# Editing a minibinder against a Streptomyces aminoglycoside adenylyltransferase domain-containing protein

The target was an aminoglycoside adenylyltransferase domain-containing protein from Streptomyces.

Target sequence: MIAASDTAKLLGAIRESVREHSDGEGHLADNRVLNGCRSVAFCCTQQWVAKRRAGRDVAAVSVEFRPLIEAAMQSFERPRSAAEPLPADAVREFLGWVGDRVEKAIGAAGA

Starting binder sequence: MSEEEEEIFEYFQDPDWLLYRIYNDFRKAFKKFKKDKNEESTEELESVLRIEKSILKNLEKNGDEDDKEIIEALKKLIEKTEKVLA

Predicted starting complex, target first:
């Protein structure tokens, strides 16, 4: 369990990562989706869990994003040179949703 | 940036978003501490060290095979941070 004072700083760091990578800058699409899942899991549990576990957990509770997350997990099993592009609009929409979750968590931590 | 710091940074290239950010925070705090060792810069670097240790503890509990190299890189970063503060 990460301490509450550290949680606020880490949520800020996650927010910056979501903002930087929503439009495909710097990271592979599957990596961006799975780190988004890790970010949602962190908001819920204050634990930074492995990509595959986070992907399974978020896919299990999000019908809307499940196909995207499953595609990201399949792509993640490939060598990085063989990673699949994912639909850019879908990734952006998912990371927008992740960003909303992170902002709510930041507000709750600051209260 | 030292050769050791470049190795840690390379481990984060296809990466763990959180650790990439914490490495950048270390770099900024270290630069301030090296330039002006005072109460503020010491507290910033100590805050980074606490966070590094918290993440290591979390990853050792919750990580998988994908996190093995990241855990080792984080241990090296913690050692460097402690050495700087000592």
């Amino acid at each position: 369990m990460i301490a509450a004072s550290d949680t606020a700083k880490l949520l800020g760091a996650i927010r910056e990562s979501v903002r930087e990578h929503s439009d495909g800058e710097g990271h592979l699409a599957d990596n961006r989706v799975l780190n988004g899942c890790r970010s949602v899991a962190f908001c819920c549990t204050q634990q930074w869990v492995a990509k595959r576990r986070a992907g399974r957990d978020v896919a299990a509770v999000s019908v809307e994003f499940r196909p995207l997350i499953e595609a990201a997990m399949q792509s993640f099993e490939r060598p990085r040179s063989a990673a699949e592009p994912l639909p850019a609009d879908a990734v952006r929409e998912f990371l927008g949703w992740v960003g909303d979750r992170v902002e709510k968590a930041i507000g709750a931590a600051g209260a | 940036m030292s050769e050791e710091e470049e190795e840690i940074f390379e481990y984060f290239q296809d990466p763990d978003w959180l650790l990439y950010r914490i490495y950048n925070d270390f770099r900024k705090a270290f630069k301030k501490f090296k330039k002006d060792k005072n109460e503020e810069s010491t507290e910033e670097l100590e805050s980074v060290l606490r966070i590094e240790k918290s993440i290591l503890k979390n990853l050792e509990k919750n990580g998988d095979e994908d996190d093995k190299e990241i855990i080792e890189a984080l241990k090296k970063l913690i050692e460097k941070t402690e050495k700087v503060l000592a």

All structures, and all judgments of whether an edit raised, lowered or preserved binding, were computed rather than measured.

## Helices 2 and 3 of the binder

For N24L, the computed call was better binding than the starting design. Neither asparagine nor leucine at this helix 2 position made steady contact with the target, so the contacts did not explain the gain. Leucine's greater preference for helices may have steadied the binder itself. The edit was kept.

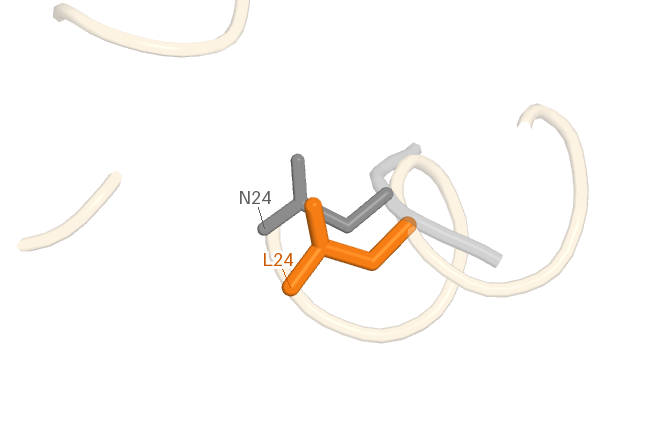
N24L, with the old side chain gray and the new one orange; target residues, blue in the close-ups, are too distant to be drawn here. These views use one predicted model apiece and draw its polar contacts as dashes; some don't hold up in repeat predictions, and the text doesn't count them.

Variant S54F was predicted to enhance affinity over the best design so far. The small serine in helix 3 had only grazed the target's I2, whereas phenylalanine packed against both I2 and L10. The ring probably covered a hydrophobic patch that serine had left exposed. The binder's I55 also gained contact with the target's W48, and S54F was carried forward.

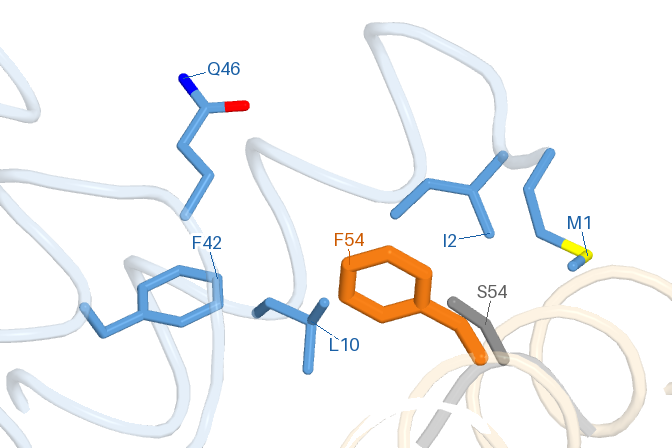
S54F beside target residues I2, L10 and F42.

Carrying N62Y, the modelled complex appeared more stable than that of the best design so far. Like asparagine, this helix 3 tyrosine hydrogen-bonded to the target's Q47, packed against V49 and made a backbone hydrogen bond with A50. It gave up a bond to R53 but added packing on Q47, which may have helped. Elsewhere, the binder's Q13 gained contact with the target's E20. The edit was retained.

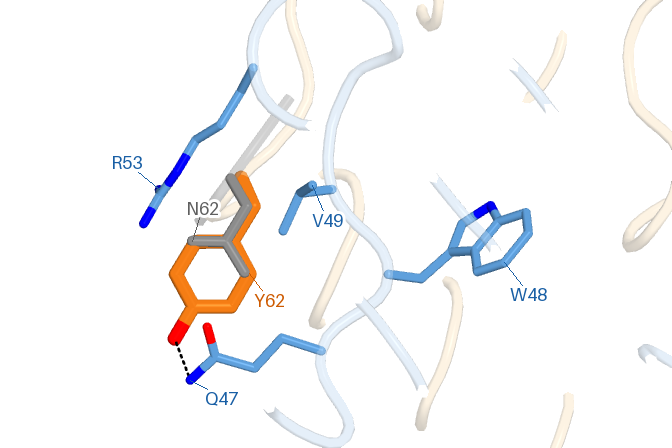
N62Y with target residues Q47, W48, V49 and R53.

With L19F, predicted binding worsened greatly, and the edit was discarded. Neither side chain at this helix 2 position touched the target steadily. The binder's Q13 nevertheless lost its hold on the target's E20, and its D14 lost a backbone hydrogen bond to the target's N31. The bulkier ring may have disturbed the binder's own packing.

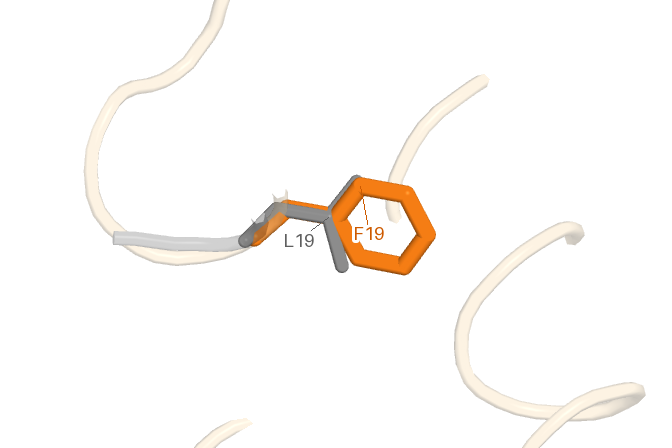
L19F, with no target residue near enough to be drawn.

The binder with L18P was predicted to underperform the best design so far. In helix 2, leucine had packed against the target's L10 and W48. Proline retained W48 and reached N35 and S17, but lost L10. Its short ring probably covered this hydrophobic surface less well, and its rigid backbone may have altered the helix. Leucine stayed.

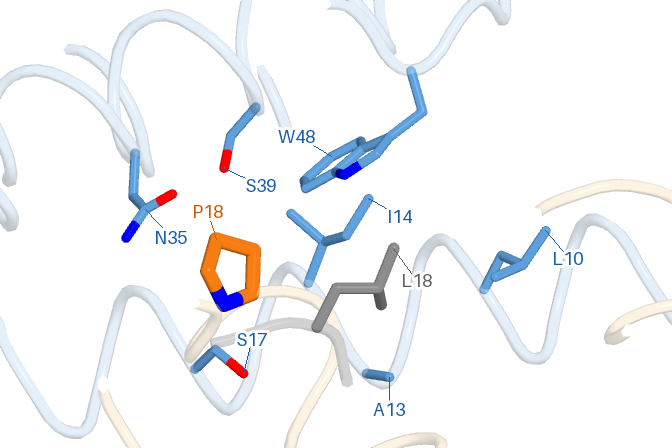
L18P among target residues L10, S17, N35 and W48.

## The charged edges and the adjoining face of helix 2

For D66E, the computed call was worse binding, and the edit was not adopted. Both acids at this helix 4 position formed a salt bridge with the target's R52 and packed against F76, so local contacts did not account for the decline. Farther away, the binder's Q13 and R21 lost contact with the target's E20 and S17, respectively.

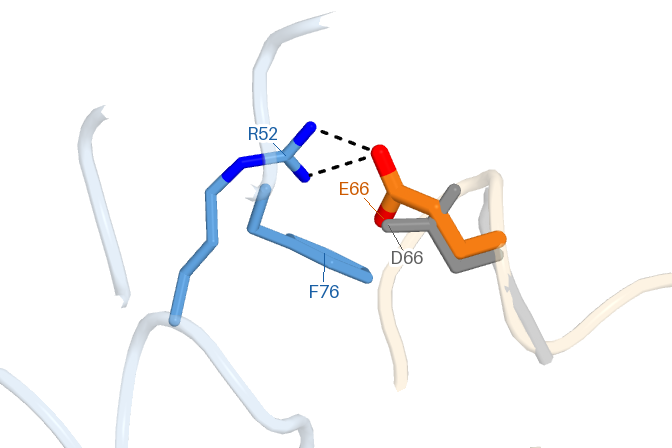
D66E beside target residues R52 and F76.

Variant R21Q was predicted to preserve affinity. This helix 2 glutamine still packed against the target's A13 and E16, but lacked arginine's contact with S17 and its salt bridge to E20. The salt bridge was apparently dispensable, or was offset by new packing of the binder's L18 on the target's A13 and I14. With no gain, R21 remained.

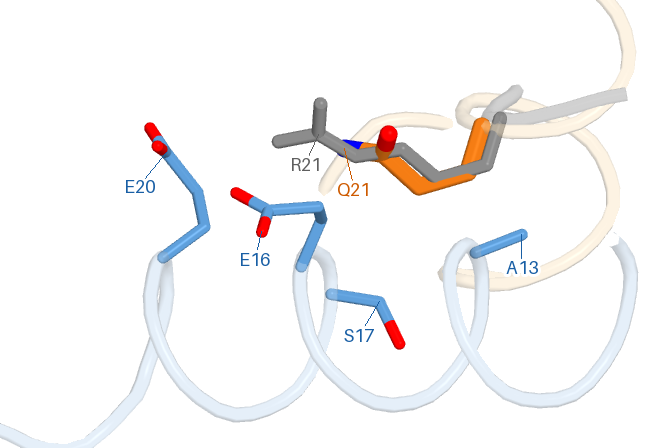
R21Q with target residues A13, E16, S17 and E20.

Carrying L24R, the modelled complex appeared less stable than that of the best design so far. Leucine had made no steady target contact, and arginine merely brushed the target's E20 without forming a salt bridge, while the binder's Q13 lost its bond to that glutamate. Since arginine also suits helices, leucine's advantage here may have lain partly in its hydrophobicity. L24 was kept.

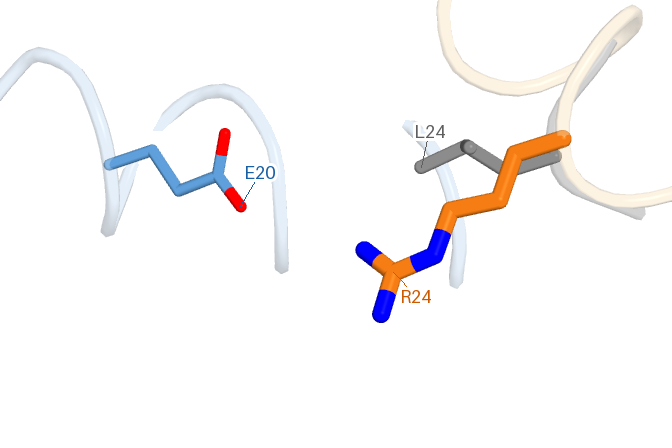
L24R near target residue E20.

When L18P and L19F were combined, predicted binding worsened greatly, and the pair was rejected. P18 again traded the target's L10 for N35 while retaining W48. F19 now packed against the target's L10, I14 and W48, suggesting that helix 2 had shifted. Each edit had been unfavorable alone, and the new hydrophobic contacts did not rescue the combination.

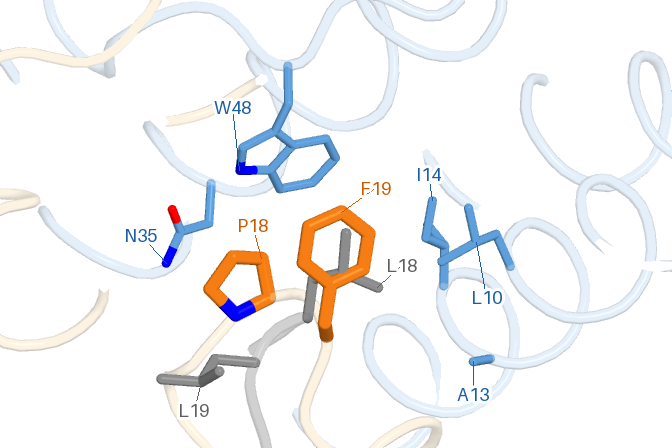
L18P and L19F with target residues L10, I14, N35 and W48.

## Contacts on either side of the target's W48

The binder with L59I was predicted to bind more weakly than the best design so far. Both isomers at this helix 3 position packed against the target's W48, so the local contacts offered little explanation. Isoleucine branches closer to the backbone and may have fitted the helix less comfortably. Leucine was retained.

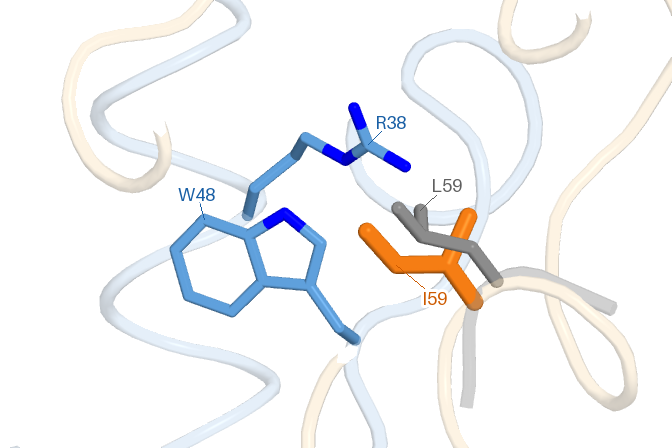
L59I beside target residues R38 and W48.

For D64R, the computed call was far worse binding. Aspartate, in the loop between helices 3 and 4, had packed against the target's A50 and formed a salt bridge with R52. Arginine lost both interactions and brought a positive charge close to the target's R56. Replacing attraction with repulsion at this basic surface was the likely cause, and D64 stayed.

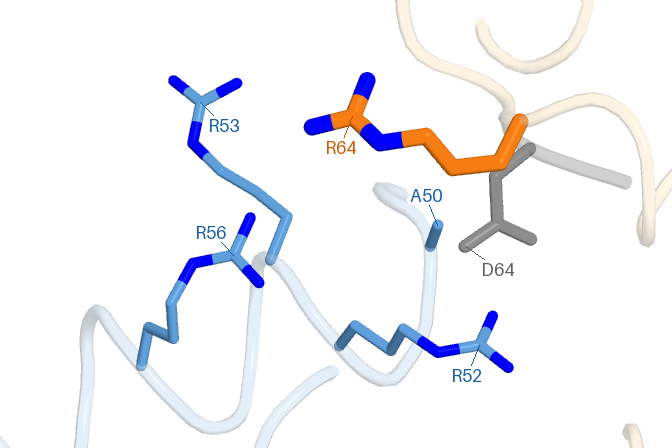
D64R facing target residues A50, R52, R53 and R56.

Variant W17H was predicted to lower affinity and was set aside. In helix 2, tryptophan had packed against the target's S17, V18, H21, R32 and N35, and hydrogen-bonded to H21. Histidine packed only against E20 and H21. The smaller, more polar ring probably could not fill the space that the indole had occupied.

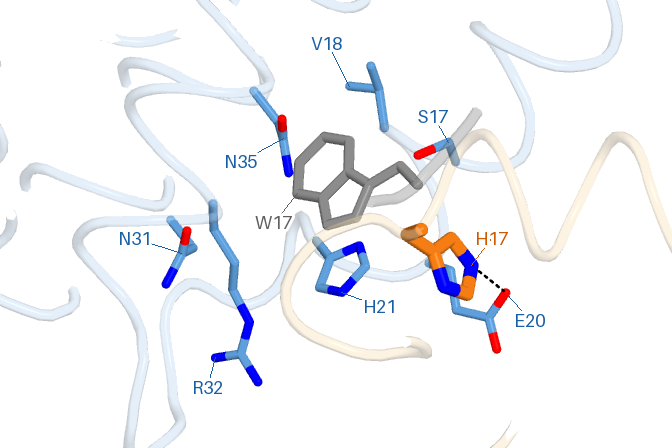
W17H among target residues S17, V18, E20, H21, R32 and N35.

Carrying I55L and I70A together, the modelled complex appeared more stable than that of the best design so far. In helix 3, L55 kept isoleucine's contact with the target's W48 but lost L10. Position 70, in helix 4, had no steady target contact before or after. Elsewhere, the binder's Q13 and D14 gained packing on the target's H27, and D14 bonded to the backbone of the target's L28, suggesting a subtle repositioning. Neither edit was tested alone, so neither could be credited individually. Both were carried forward.

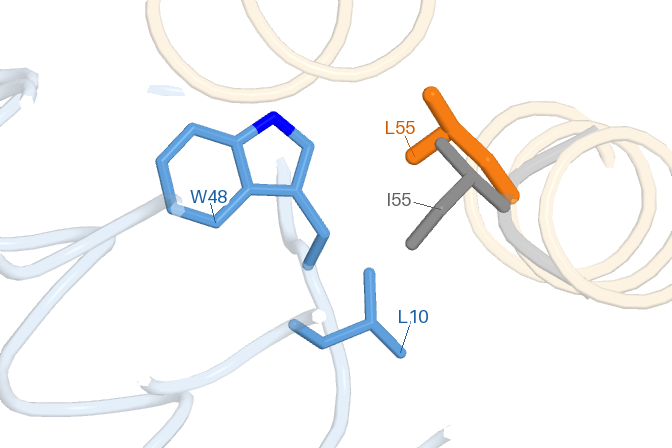
I55L beside target residues L10 and W48.

## Salt bridges and the target's Q47 loop

When D66E was made in this updated design, predicted binding held. The salt bridge to the target's R52 and the packing on F76 again persisted, this time with no losses elsewhere. The earlier penalty therefore seemed to depend on the surrounding design. Glutamate had offered no advantage in either setting, and aspartate remained.

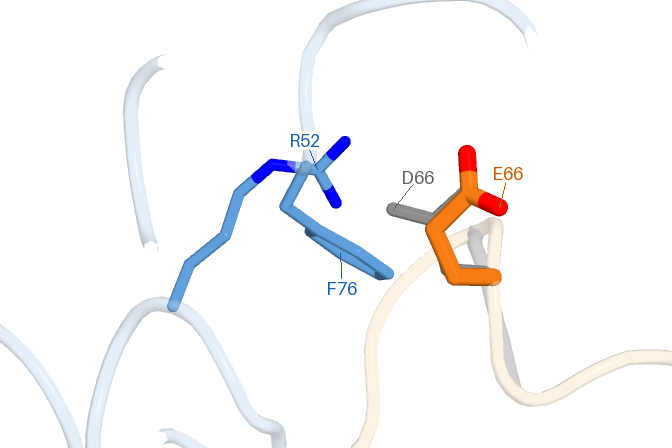
D66E with target residues R52 and F76.

The binder with D66I was predicted to underperform the best design so far. Isoleucine still packed against the target's F76 but could not form the salt bridge to R52, and the binder's Q13 and D14 lost their packing on the target's H27. Hydrophobic contact alone appeared insufficient at position 66, and the edit was dropped.

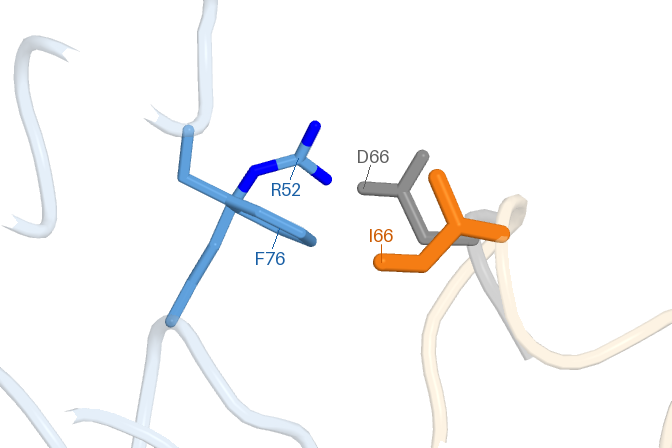
D66I beside target residues R52 and F76.

For R50L, the computed call was far worse binding. This helix 3 arginine had formed a salt bridge with the target's D6, whereas leucine made no steady target contact. The binder's S47 also lost its hydrogen bond to D6. The charge pair probably anchored this part of the helix, and R50 was kept.

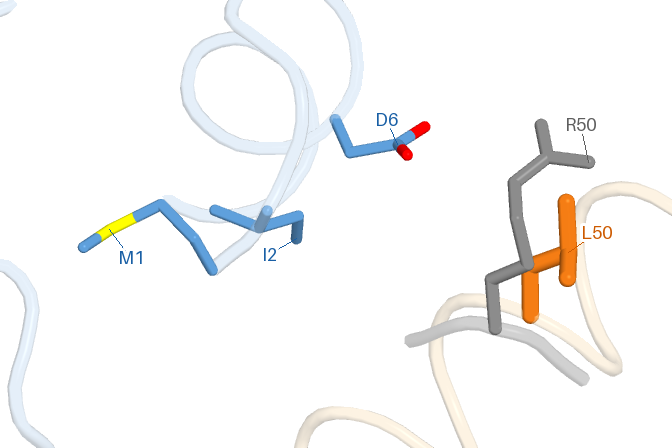
R50L near target residues M1, I2 and D6.

Variant Y62N, a return to the original residue, was predicted to preserve affinity. Asparagine lost the packing on the target's Q47 but kept the hydrogen bond to it, along with the V49 and A50 contacts. Tyrosine's earlier advantage was thus not evident in this background, although with nothing gained by reverting, Y62 stayed.

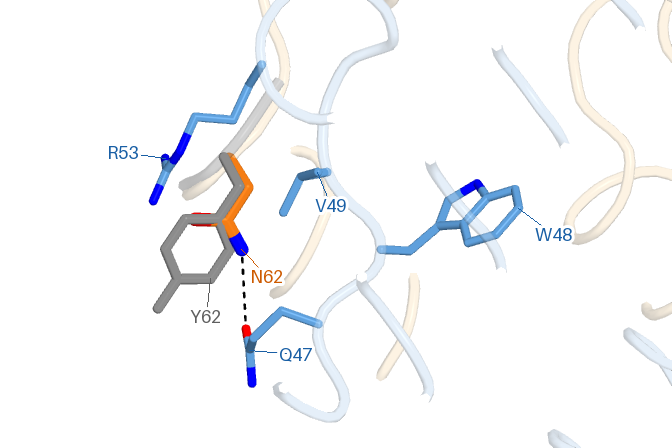
Y62N with target residues Q47, W48, V49 and R53.

## The interface as a whole

The best design overall carried N24L, S54F, I55L, N62Y and I70A. It was predicted to bind far better than the starting design, and its interface was modelled with confidence.

Final binder sequence: MSEEEEEIFEYFQDPDWLLYRIYLDFRKAFKKFKKDKNEESTEELESVLRIEKFLLKNLEKYGDEDDKEAIEALKKLIEKTEKVLA

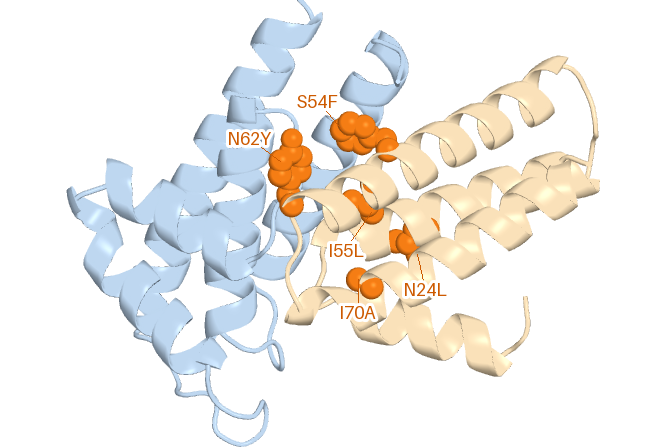
The final complex, with the target pale blue, the binder pale orange and the side chains that differ from the start shown as orange spheres.

The predictions favored a hydrophobic center flanked by complementary charges. On the binder, this meant tryptophan at position 17 against the target's V18, H21 and N35, leucine at 18 against L10 and W48, and phenylalanine at 54 against I2, L10 and F42. At the edges, they favored arginine at 50 opposite the target's D6, and acids at 64 and 66 opposite R52. The binder's D16 and D67 also paired with the target's R38, but were never varied.

Leucine was preferred at binder positions 19, 24 and 59, although none touched the target steadily in the final model, while L55 and A70 were supported only as a pair. Position 21 tolerated glutamine, and position 62 accepted tyrosine or asparagine, both able to hydrogen-bond to the target's Q47. The predictions argued against a smaller ring at 17, proline at 18, phenylalanine at 19, arginine at 24, hydrophobic replacements for the charges at 50 and 66, and a positive charge at 64 facing the target's arginines.